Client: A lone phenylalanine stands out in this site, on a strand beside a helix. The target is a bacterial cytoplasmic protein, and the binder is an antibody Fv.

Target sequence: MIVGVARAELSLPGARGLKDKRRLVKSLVERAQHRFRVSAAEIDHHDTWRRAAVGFACVSTSTRHAHEILSEIAGFVERQDEIVLMDFQVEIR

Starting Fv: VH: EVKLEESGGGLVQPGGSMKLSCVASGIKFNNYFMSWVRQSPEKGLEWVAEIKPKFLSYATHYAASVKGRFTISRDDSKSSVYLQMNNLRPEDTGIYYCTTMNFTIKLLAYWGQGTSLTVSS VL: DIVLTQSPASLAVSLGQRATISCRASESLKRKKLSLLNWFQQRPGQPPKLLIYAASNLQSGVPARFSGSGSGTDFSLNIHPMEEDDTAMYFCQQSKTDDITFGGGTKLEIK

Structure prediction before any mutation:
């Protein structure tokens, strides 16, 4: 069993307050969960309205397939209009 | 503390070859985009090449001025990035910096001290 | 390639005063809701150091006296109050395209 994990560090320079940040991050998390069938959650910077950290986890039978899923997630996050992907750290467990 | 250290520069004749190396420490190297940027009095700062991490298949991209002549590569086990430069021209002269690059906005957050390359007869 | 034109080429500013450096792009640097223009400082004998990303966002560890503004094609870097350590070259850089480019630089000195 292979578990792929990622930590995405996000900047939200256009966020107008903490409520606005939470809306953007919740939408991102929910859409990623639905599209990729992965576990996802906001994992850090909860009280900072211009930053967020989101964790992702997927289960696979191969390292190659786990990397493919995580690379697709990274591309998805990068294409979001109001979110800047600042860092994307990957680990295979 | 993040540290990037370049080496391999020097004097070379036009048409010659040179390989630059950069060793990184203080980061999870295998997760970073790596890039080379050069600086000369004539052209200022000029991005040269990038290489993506393994989970993005080590994909590469080159400036038009060096495409076909330069090859960027990396060895994650040595936390190193390389630039093989062939068919060198006088306009390739400059200081070559190793940099990290952000995935989405091409952010050049960490820079080495640079290594000098001179292409001259 | 996107051309970035900086002005002035050289600027001298008294301690405690405001320095303003301009960068103009040959085409819009907007992608979605961001203007993808970054600012760097290069002290003599040192590599460039990132100051500002996406037009107005301060990089971690950079003093608040640095600020960026502008969108589309016209951008400014402001330093207020000017301090001795700010003597350096300053460069803008666009990341709208995969073929990133830099401005020609502005030399900033204490008057």
């Amino acid at each position: 069993m292979i578990v792929g994990v990622a930590r995405a560090e996000l900047s939200l320079p256009g966020a107008r307050g903490l409520k606005d940040k939470r809306r953007l991050v919740k939408s991102l998390v929910e859409r990623a969960q639905h599209r990729f069938r992965v576990s996802a959650a906001e994992i850090d910077h909860h009280d900072t309205w211009r930053r967020a950290a989101v964790g992702f986890a997927c289960v696979s039978t191969s390292t190659r397939h786990a990397h493919e899923i995580l690379s697709e997630i990274a591309g998805f996050v990068e294409r979001q209009d109001e979110i800047v992907l600042m860092d994307f750290q990957v680990e295979i467990r | 503390e993040v540290k990037l250290e370049e080496s391999g520069g020097g004097l070379v004749q036009p048409g010659g070859s040179m390989k630059l190396s950069c060793v990184a420490s203080g980061i999870k190297f295998n997760n970073y985009f790596m890039s080379w940027v050069r600086q000369s009095p004539e052209k200022g700062l000029e991005w040269v090449a990038e290489i993506k991490p393994k989970f993005l298949s080590y994909a590469t991209h080159y400036a038009a001025s060096v495409k076909g002549r330069f090859t960027i590569s990396r060895d994650d086990s040595k936390s190193s990035v390389y630039l093989q430069m062939n068919n060198l021209r006088p306009e390739d002269t400059g200081i070559y910096y190793c940099t990290t690059m952000n995935f989405t906005i091409k952010l050049l957050a960490y820079w080495g001290q640079g290594t000098s390359l001179t292409v001259s007869s | 390639d996107i051309v970035l034109t900086q002005s002035p080429a050289s600027l001298a500013v008294s301690l405690g005063q405001r320095a303003t450096i301009s960068c103009r792009a040959s085409e819009s640097l907007k992608r979605k809701k961001l203007s993808l223009l970054n600012w760097f400082q290069q002290r003599p004998g040192q590599p460039p150091k990132l100051l500002i990303y996406a037009a107005s966002n301060l990089q971690s560890g950079v003093p608040a006296r640095f600020s960026g503004s502008g969108s589309g094609t016209d951008f400014s870097l402001n330093i207020h109050p000017m301090e001795e350590d700010d003597t350096a070259m300053y460069f803008c850089q666009q990341s709208k395209t995969d073929d990133i480019t830099f401005g020609g630089g502005t030399k900033l000195e204490i008057k």

How do they fit together?

Consultant: All structures and binding outcomes here are computational estimates, and none has been measured. That phenylalanine is the target's F88. I mark binder residues HC for heavy chain or LC for light chain, numbered sequentially along each; unmarked residues are the target's.

Initially, CDR-H2 meets the helix around H67 and S71, with HC F55 reaching F88. CDR-H3 lies between E78 and the strand at V84 to M86. CDR-H1 meets Q89 and V90, while CDR-L1 covers P13 and the stretch from E78 to V84.

Client: What does HC N30Y do in CDR-H1?

Consultant: Computed binding goes up, making this design the baseline. The asparagine has no consistent contact, and the tyrosine only grazes V90 and E91. HC N31 gains a hydrogen bond to Q89, LC K32 reaches V84, and LC K33 meets P13 while losing its salt bridge to E82. The benefit may therefore come from a small resettling of the interface.

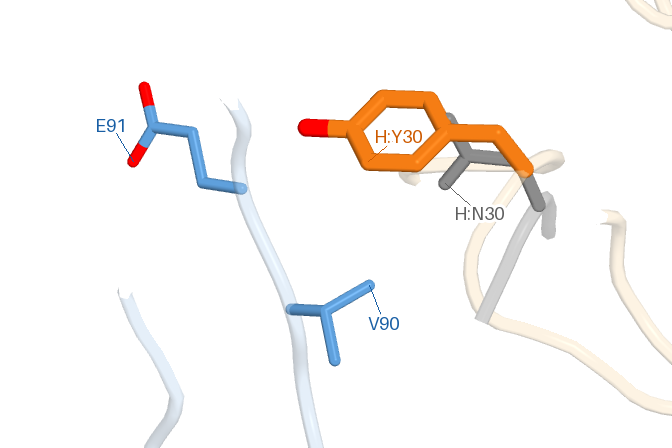
HC N30Y near V90 and E91, with the old side chain gray, the new one orange and target residues blue. Dashes in these pictures mark polar contacts in a single prediction; the text follows the consensus of the predictions, so the two can differ.

Client: What about HC L56N, HC F103K and LC K33F together?

Consultant: The predicted effect is strongly negative. In CDR-H2, HC N56 keeps little of the leucine's contact with S71. In CDR-H3, HC K103 forms a salt bridge with E78 but gives up the phenylalanine's packing against A74, L85 and F88. LC F33, in CDR-L1, keeps P13 and exchanges G14 for E82. Lost nonpolar packing is a plausible cause, though no substitution is isolated.

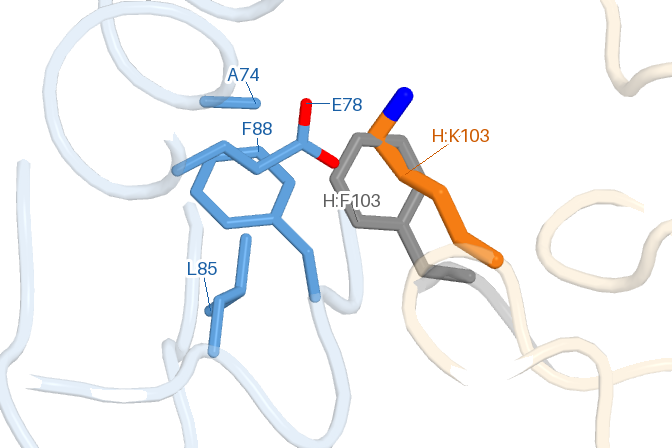
HC F103K with A74, E78, L85 and F88.

Client: And HC N102T, in CDR-H3?

Consultant: It underperforms the baseline in silico. The asparagine hydrogen-bonds to the M86 backbone, whereas threonine simply rests against that residue. Its shorter, branched side chain probably cannot reach the same partner, and a new contact between HC F55 and L70 does not compensate.

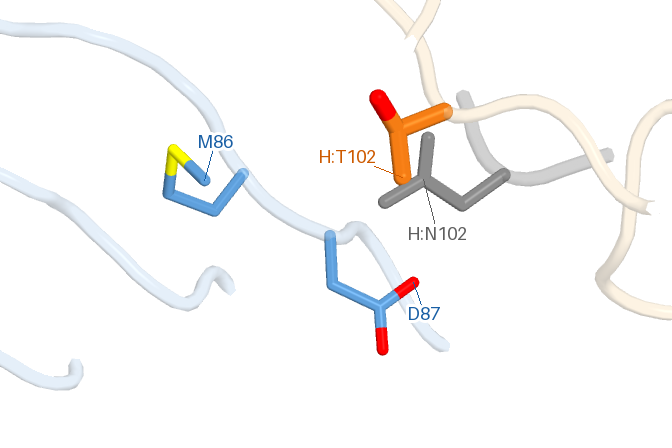
HC N102T beside M86 and D87.

Client: How does HC T104I fare in the same loop?

Consultant: It is expected to be a weaker binder. Both residues lie against E78 and L85, but threonine also hydrogen-bonds to the L85 backbone. Isoleucine loses that bond and adds bulk, which may be awkward so close to the strand.

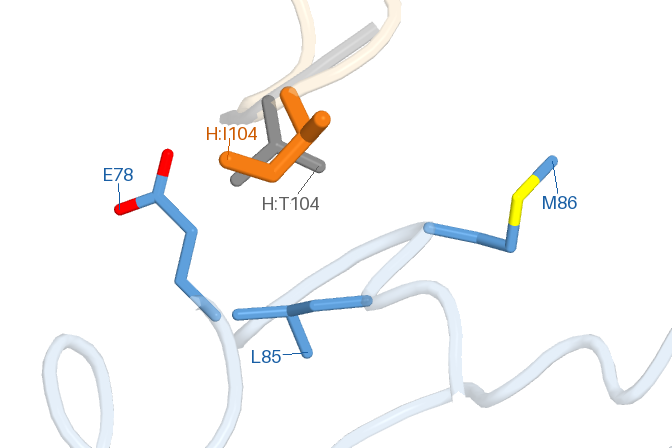
HC T104I with E78, L85 and M86.

Client: What happens with HC F55H in CDR-H2?

Consultant: Computed binding goes down sharply. Phenylalanine spans H67, S71, F88 and V90, linking helix and strand. Histidine keeps H67 and V90 and makes a backbone hydrogen bond with S71, but loses F88. Its neighbors HC K54 and HC L56 also lose their helix contacts. A smaller, more polar ring seems poorly suited to this largely hydrophobic patch.

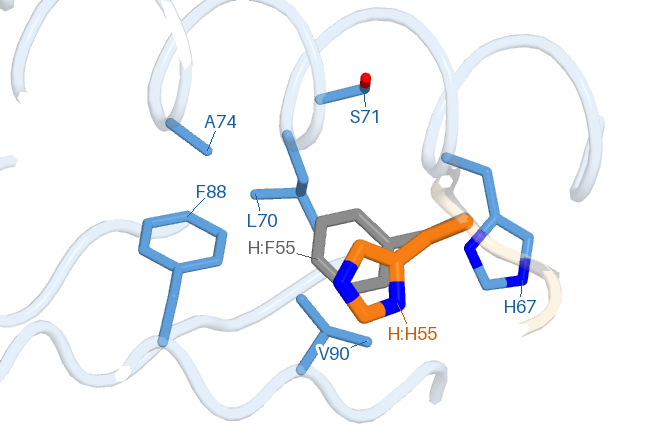
HC F55H among H67, L70, S71, F88 and V90.

Client: And HC I105N, back in CDR-H3?

Consultant: That is computed to be unfavorable. In the baseline, isoleucine sits against M86; asparagine contacts V84 instead. Both target side chains are nonpolar, so an amide probably pays for shedding water without finding a partner.

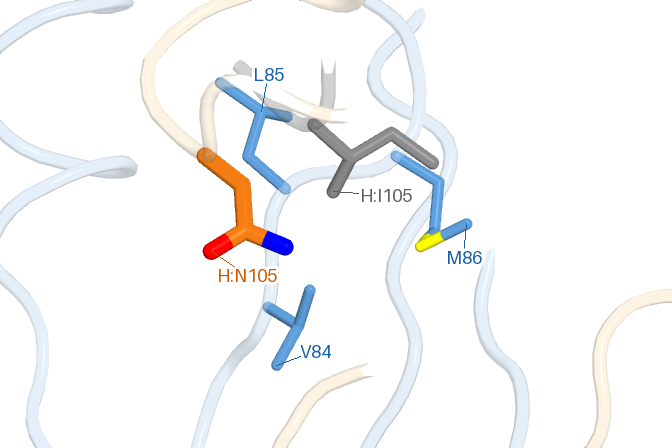
HC I105N beside V84, L85 and M86.

Client: What does HC T104G give?

Consultant: The predicted effect is positive, and this design becomes the baseline. Glycine gives up threonine's packing and its bond to L85, only skimming E78 and L85 to D87. However, HC N102 now contacts D87 and HC F103 contacts E78. Removing the side chain may let CDR-H3 settle closer, which suggests that bulk mattered more than the lost hydrogen bond with isoleucine.

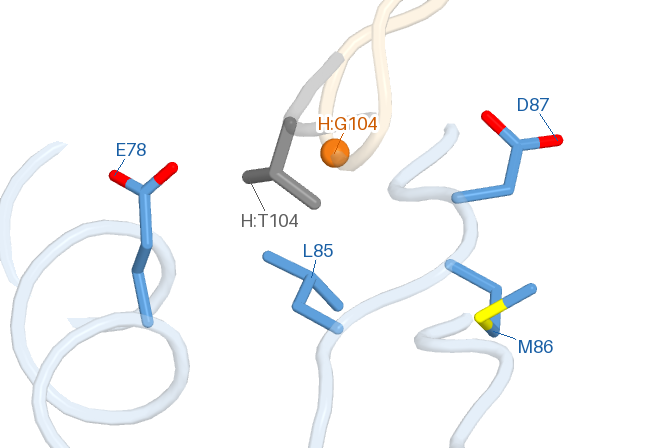
HC T104G with E78, L85, M86 and D87.

Client: How about HC F55S?

Consultant: Computed binding goes down. Serine makes a backbone hydrogen bond with S71 but loses all the ring's packing, presumably leaving the patch uncovered. New contacts elsewhere, including HC Y30 with H67 and HC I105 with the M86 backbone, do not offset this. The contacts leave unexplained why the penalty is milder than with histidine.

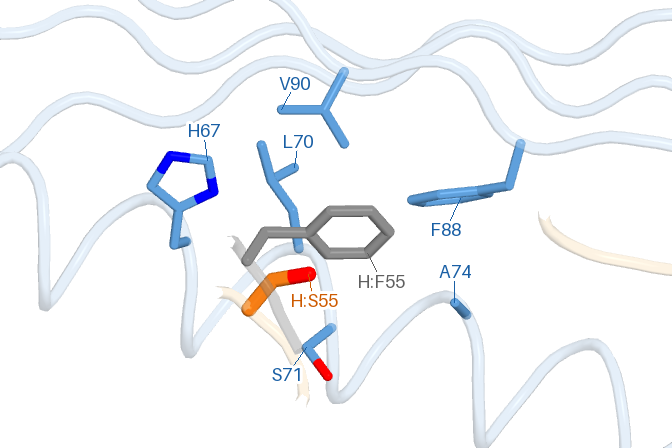
HC F55S among H67, S71, F88 and V90.

Client: And HC I105L?

Consultant: Predicted binding is essentially unchanged, so the baseline keeps isoleucine. Leucine preserves the M86 contact and adds a hydrogen bond between their backbones. Given the asparagine result, hydrophobic character seems more important here than exact branching.

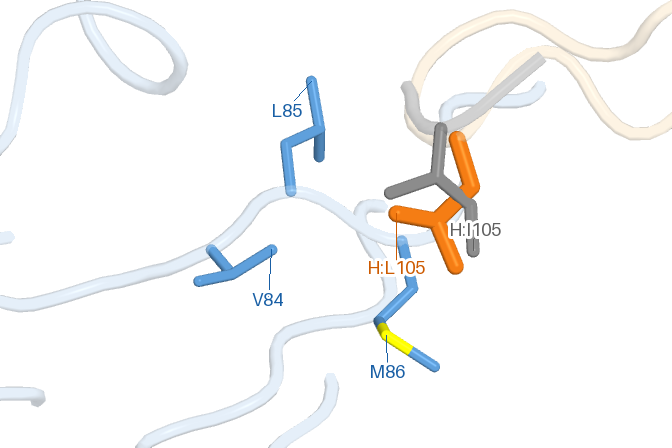
HC I105L beside V84, L85 and M86.

Client: What if HC N31E, HC N102T and HC F103I are combined?

Consultant: The combination is computed to be unfavorable. HC E31, in CDR-H1, loses the asparagine's hydrogen bonds to Q89 and the V90 backbone. HC T102 again loses the M86 bond. HC I103 keeps F88 and makes a backbone hydrogen bond with D87, but releases A74, E78 and L85. HC N102T is already unfavorable alone in the predictions; the other substitutions' shares are unknown.

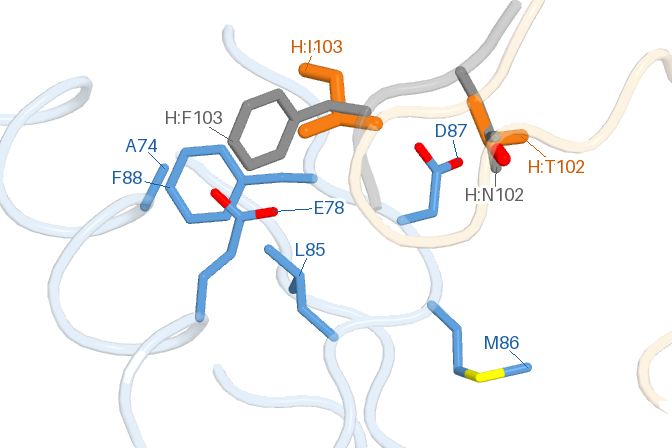
HC F103I and HC N102T with A74, E78 and L85 to F88.

Client: What is the outcome for HC F55R?

Consultant: It is expected to be a much weaker binder. Arginine only brushes the four residues that phenylalanine packs against, and HC K54 loses H67. A charged group probably fits badly over F88 and V90. A salt bridge appears between HC K28 and E91 without rescuing the design.

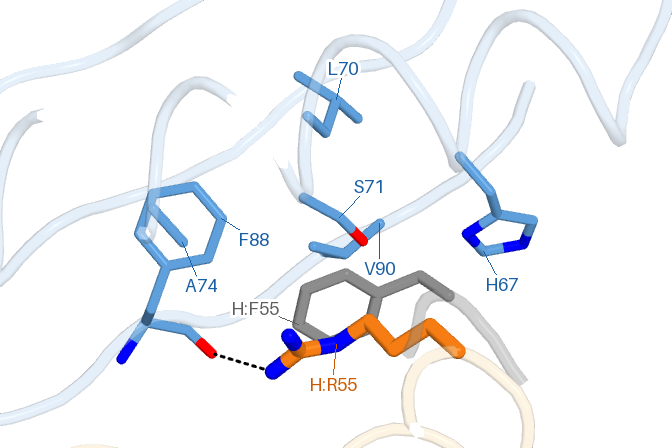
HC F55R among H67, S71, F88 and V90.

Client: And HC G104K?

Consultant: The predicted effect is negative. Lysine reaches E78, with which LC R31 also gains a salt bridge. Yet HC N102 loses its M86 bond and D87 contact, and HC F103 loses E78. This fits the idea that a side chain here crowds the loop out of position.

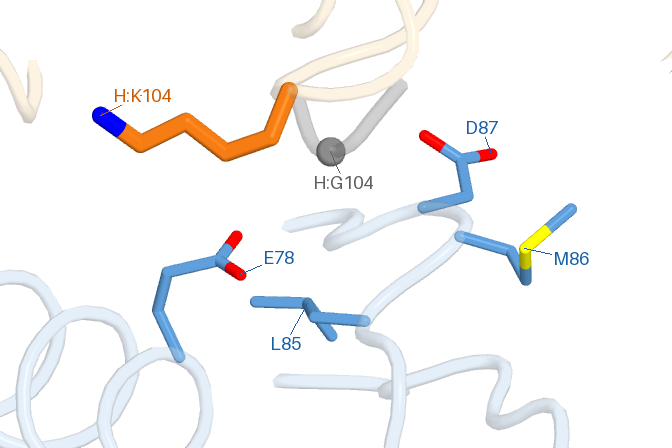
HC G104K with E78, L85, M86 and D87.

Client: How do HC K28D, HC L56P and HC F103Y do together?

Consultant: They underperform in silico. HC D28, in CDR-H1, loses the lysine's faint contact with E91, perhaps because the charges repel. HC P56 scarcely reaches S71. HC Y103 retains A74, L85 and F88, but loses E78 and the backbone hydrogen bond that phenylalanine makes with F88 in this baseline. Any of these could contribute.

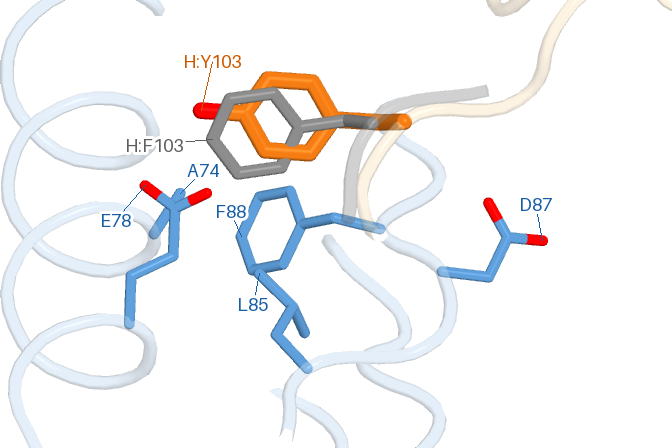
HC F103Y with A74, E78, L85 and F88.

Client: What about HC K54E, HC F103H and LC K33L?

Consultant: This design outperforms the baseline in silico and replaces it. HC E54, in CDR-H2, still contacts H67, and LC L33 still contacts P13, a natural partner for leucine. HC H103 gives up A74 and L85 but stays against F88, hydrogen-bonds to E78, and shifts its backbone bond from F88 to D87. HC F55 also gains L70. Histidine may suit this border between aromatic and acidic residues, but the credit belongs to the set.

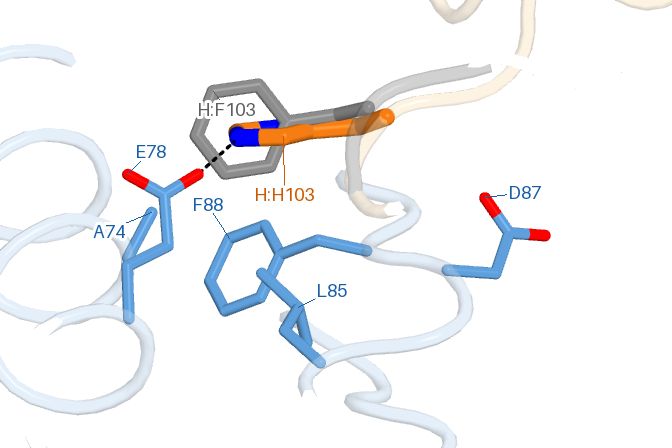
HC F103H with A74, E78, L85, D87 and F88.

Client: And HC F55M?

Consultant: Computed binding holds about level, and phenylalanine stays. Methionine covers the same H67, L70, S71, F88 and V90, although HC L56 loses S71 and CDR-H3's hydrogen bonds shift. The patch apparently needs a sizeable hydrophobic side chain, which need not be aromatic.

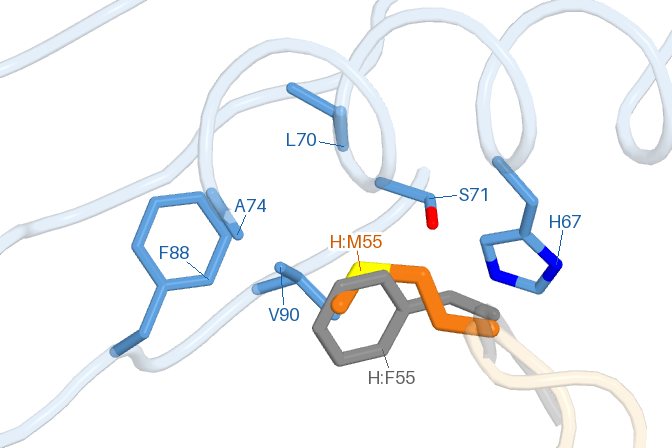
HC F55M among H67, L70, S71, F88 and V90.

Client: What does LC Y53F do in the framework?

Consultant: The predicted effect is neutral, so tyrosine remains. Dropping the hydroxyl leaves only a glancing contact with M86, suggesting that this position contributes little.

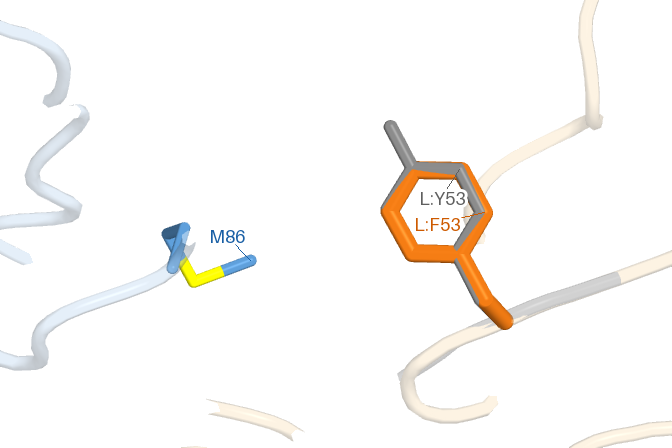
LC Y53F beside M86.

Client: Which design is best overall?

Consultant: The one carrying HC N30Y, HC K54E, HC F103H, HC T104G and LC K33L. It is expected to be a much stronger binder than the starting Fv, and its interface is predicted with confidence.

Final Fv: VH: EVKLEESGGGLVQPGGSMKLSCVASGIKFYNYFMSWVRQSPEKGLEWVAEIKPEFLSYATHYAASVKGRFTISRDDSKSSVYLQMNNLRPEDTGIYYCTTMNHGIKLLAYWGQGTSLTVSS VL: DIVLTQSPASLAVSLGQRATISCRASESLKRKLLSLLNWFQQRPGQPPKLLIYAASNLQSGVPARFSGSGSGTDFSLNIHPMEEDDTAMYFCQQSKTDDITFGGGTKLEIK

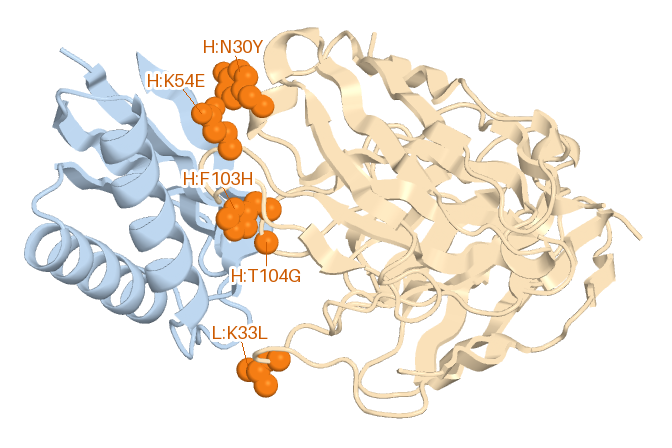
The whole final complex, with the target pale blue, the binder pale orange and side chains that differ from the start as orange spheres.

Client: So what does this target want from a binder?

Consultant: The predictions favor phenylalanine or methionine at HC 55, covering H67, L70, S71, F88 and V90. Along the strand, they favor asparagine at HC 102 to bond with the M86 backbone, glycine at HC 104, and isoleucine or leucine at HC 105 against M86. Tyrosine is preferred to asparagine at HC 30, apparently for indirect reasons.

Histidine at HC 103, between E78 and F88, is supported only together with HC E54 and LC L33. HC N31 and LC K32 supply backbone-directed hydrogen bonds at either end of the site, though neither is varied alone.

The predictions disfavor polar or charged residues at HC 55, a polar residue at HC 105, bulk at HC 104, and trading packing or backbone bonds for a salt bridge.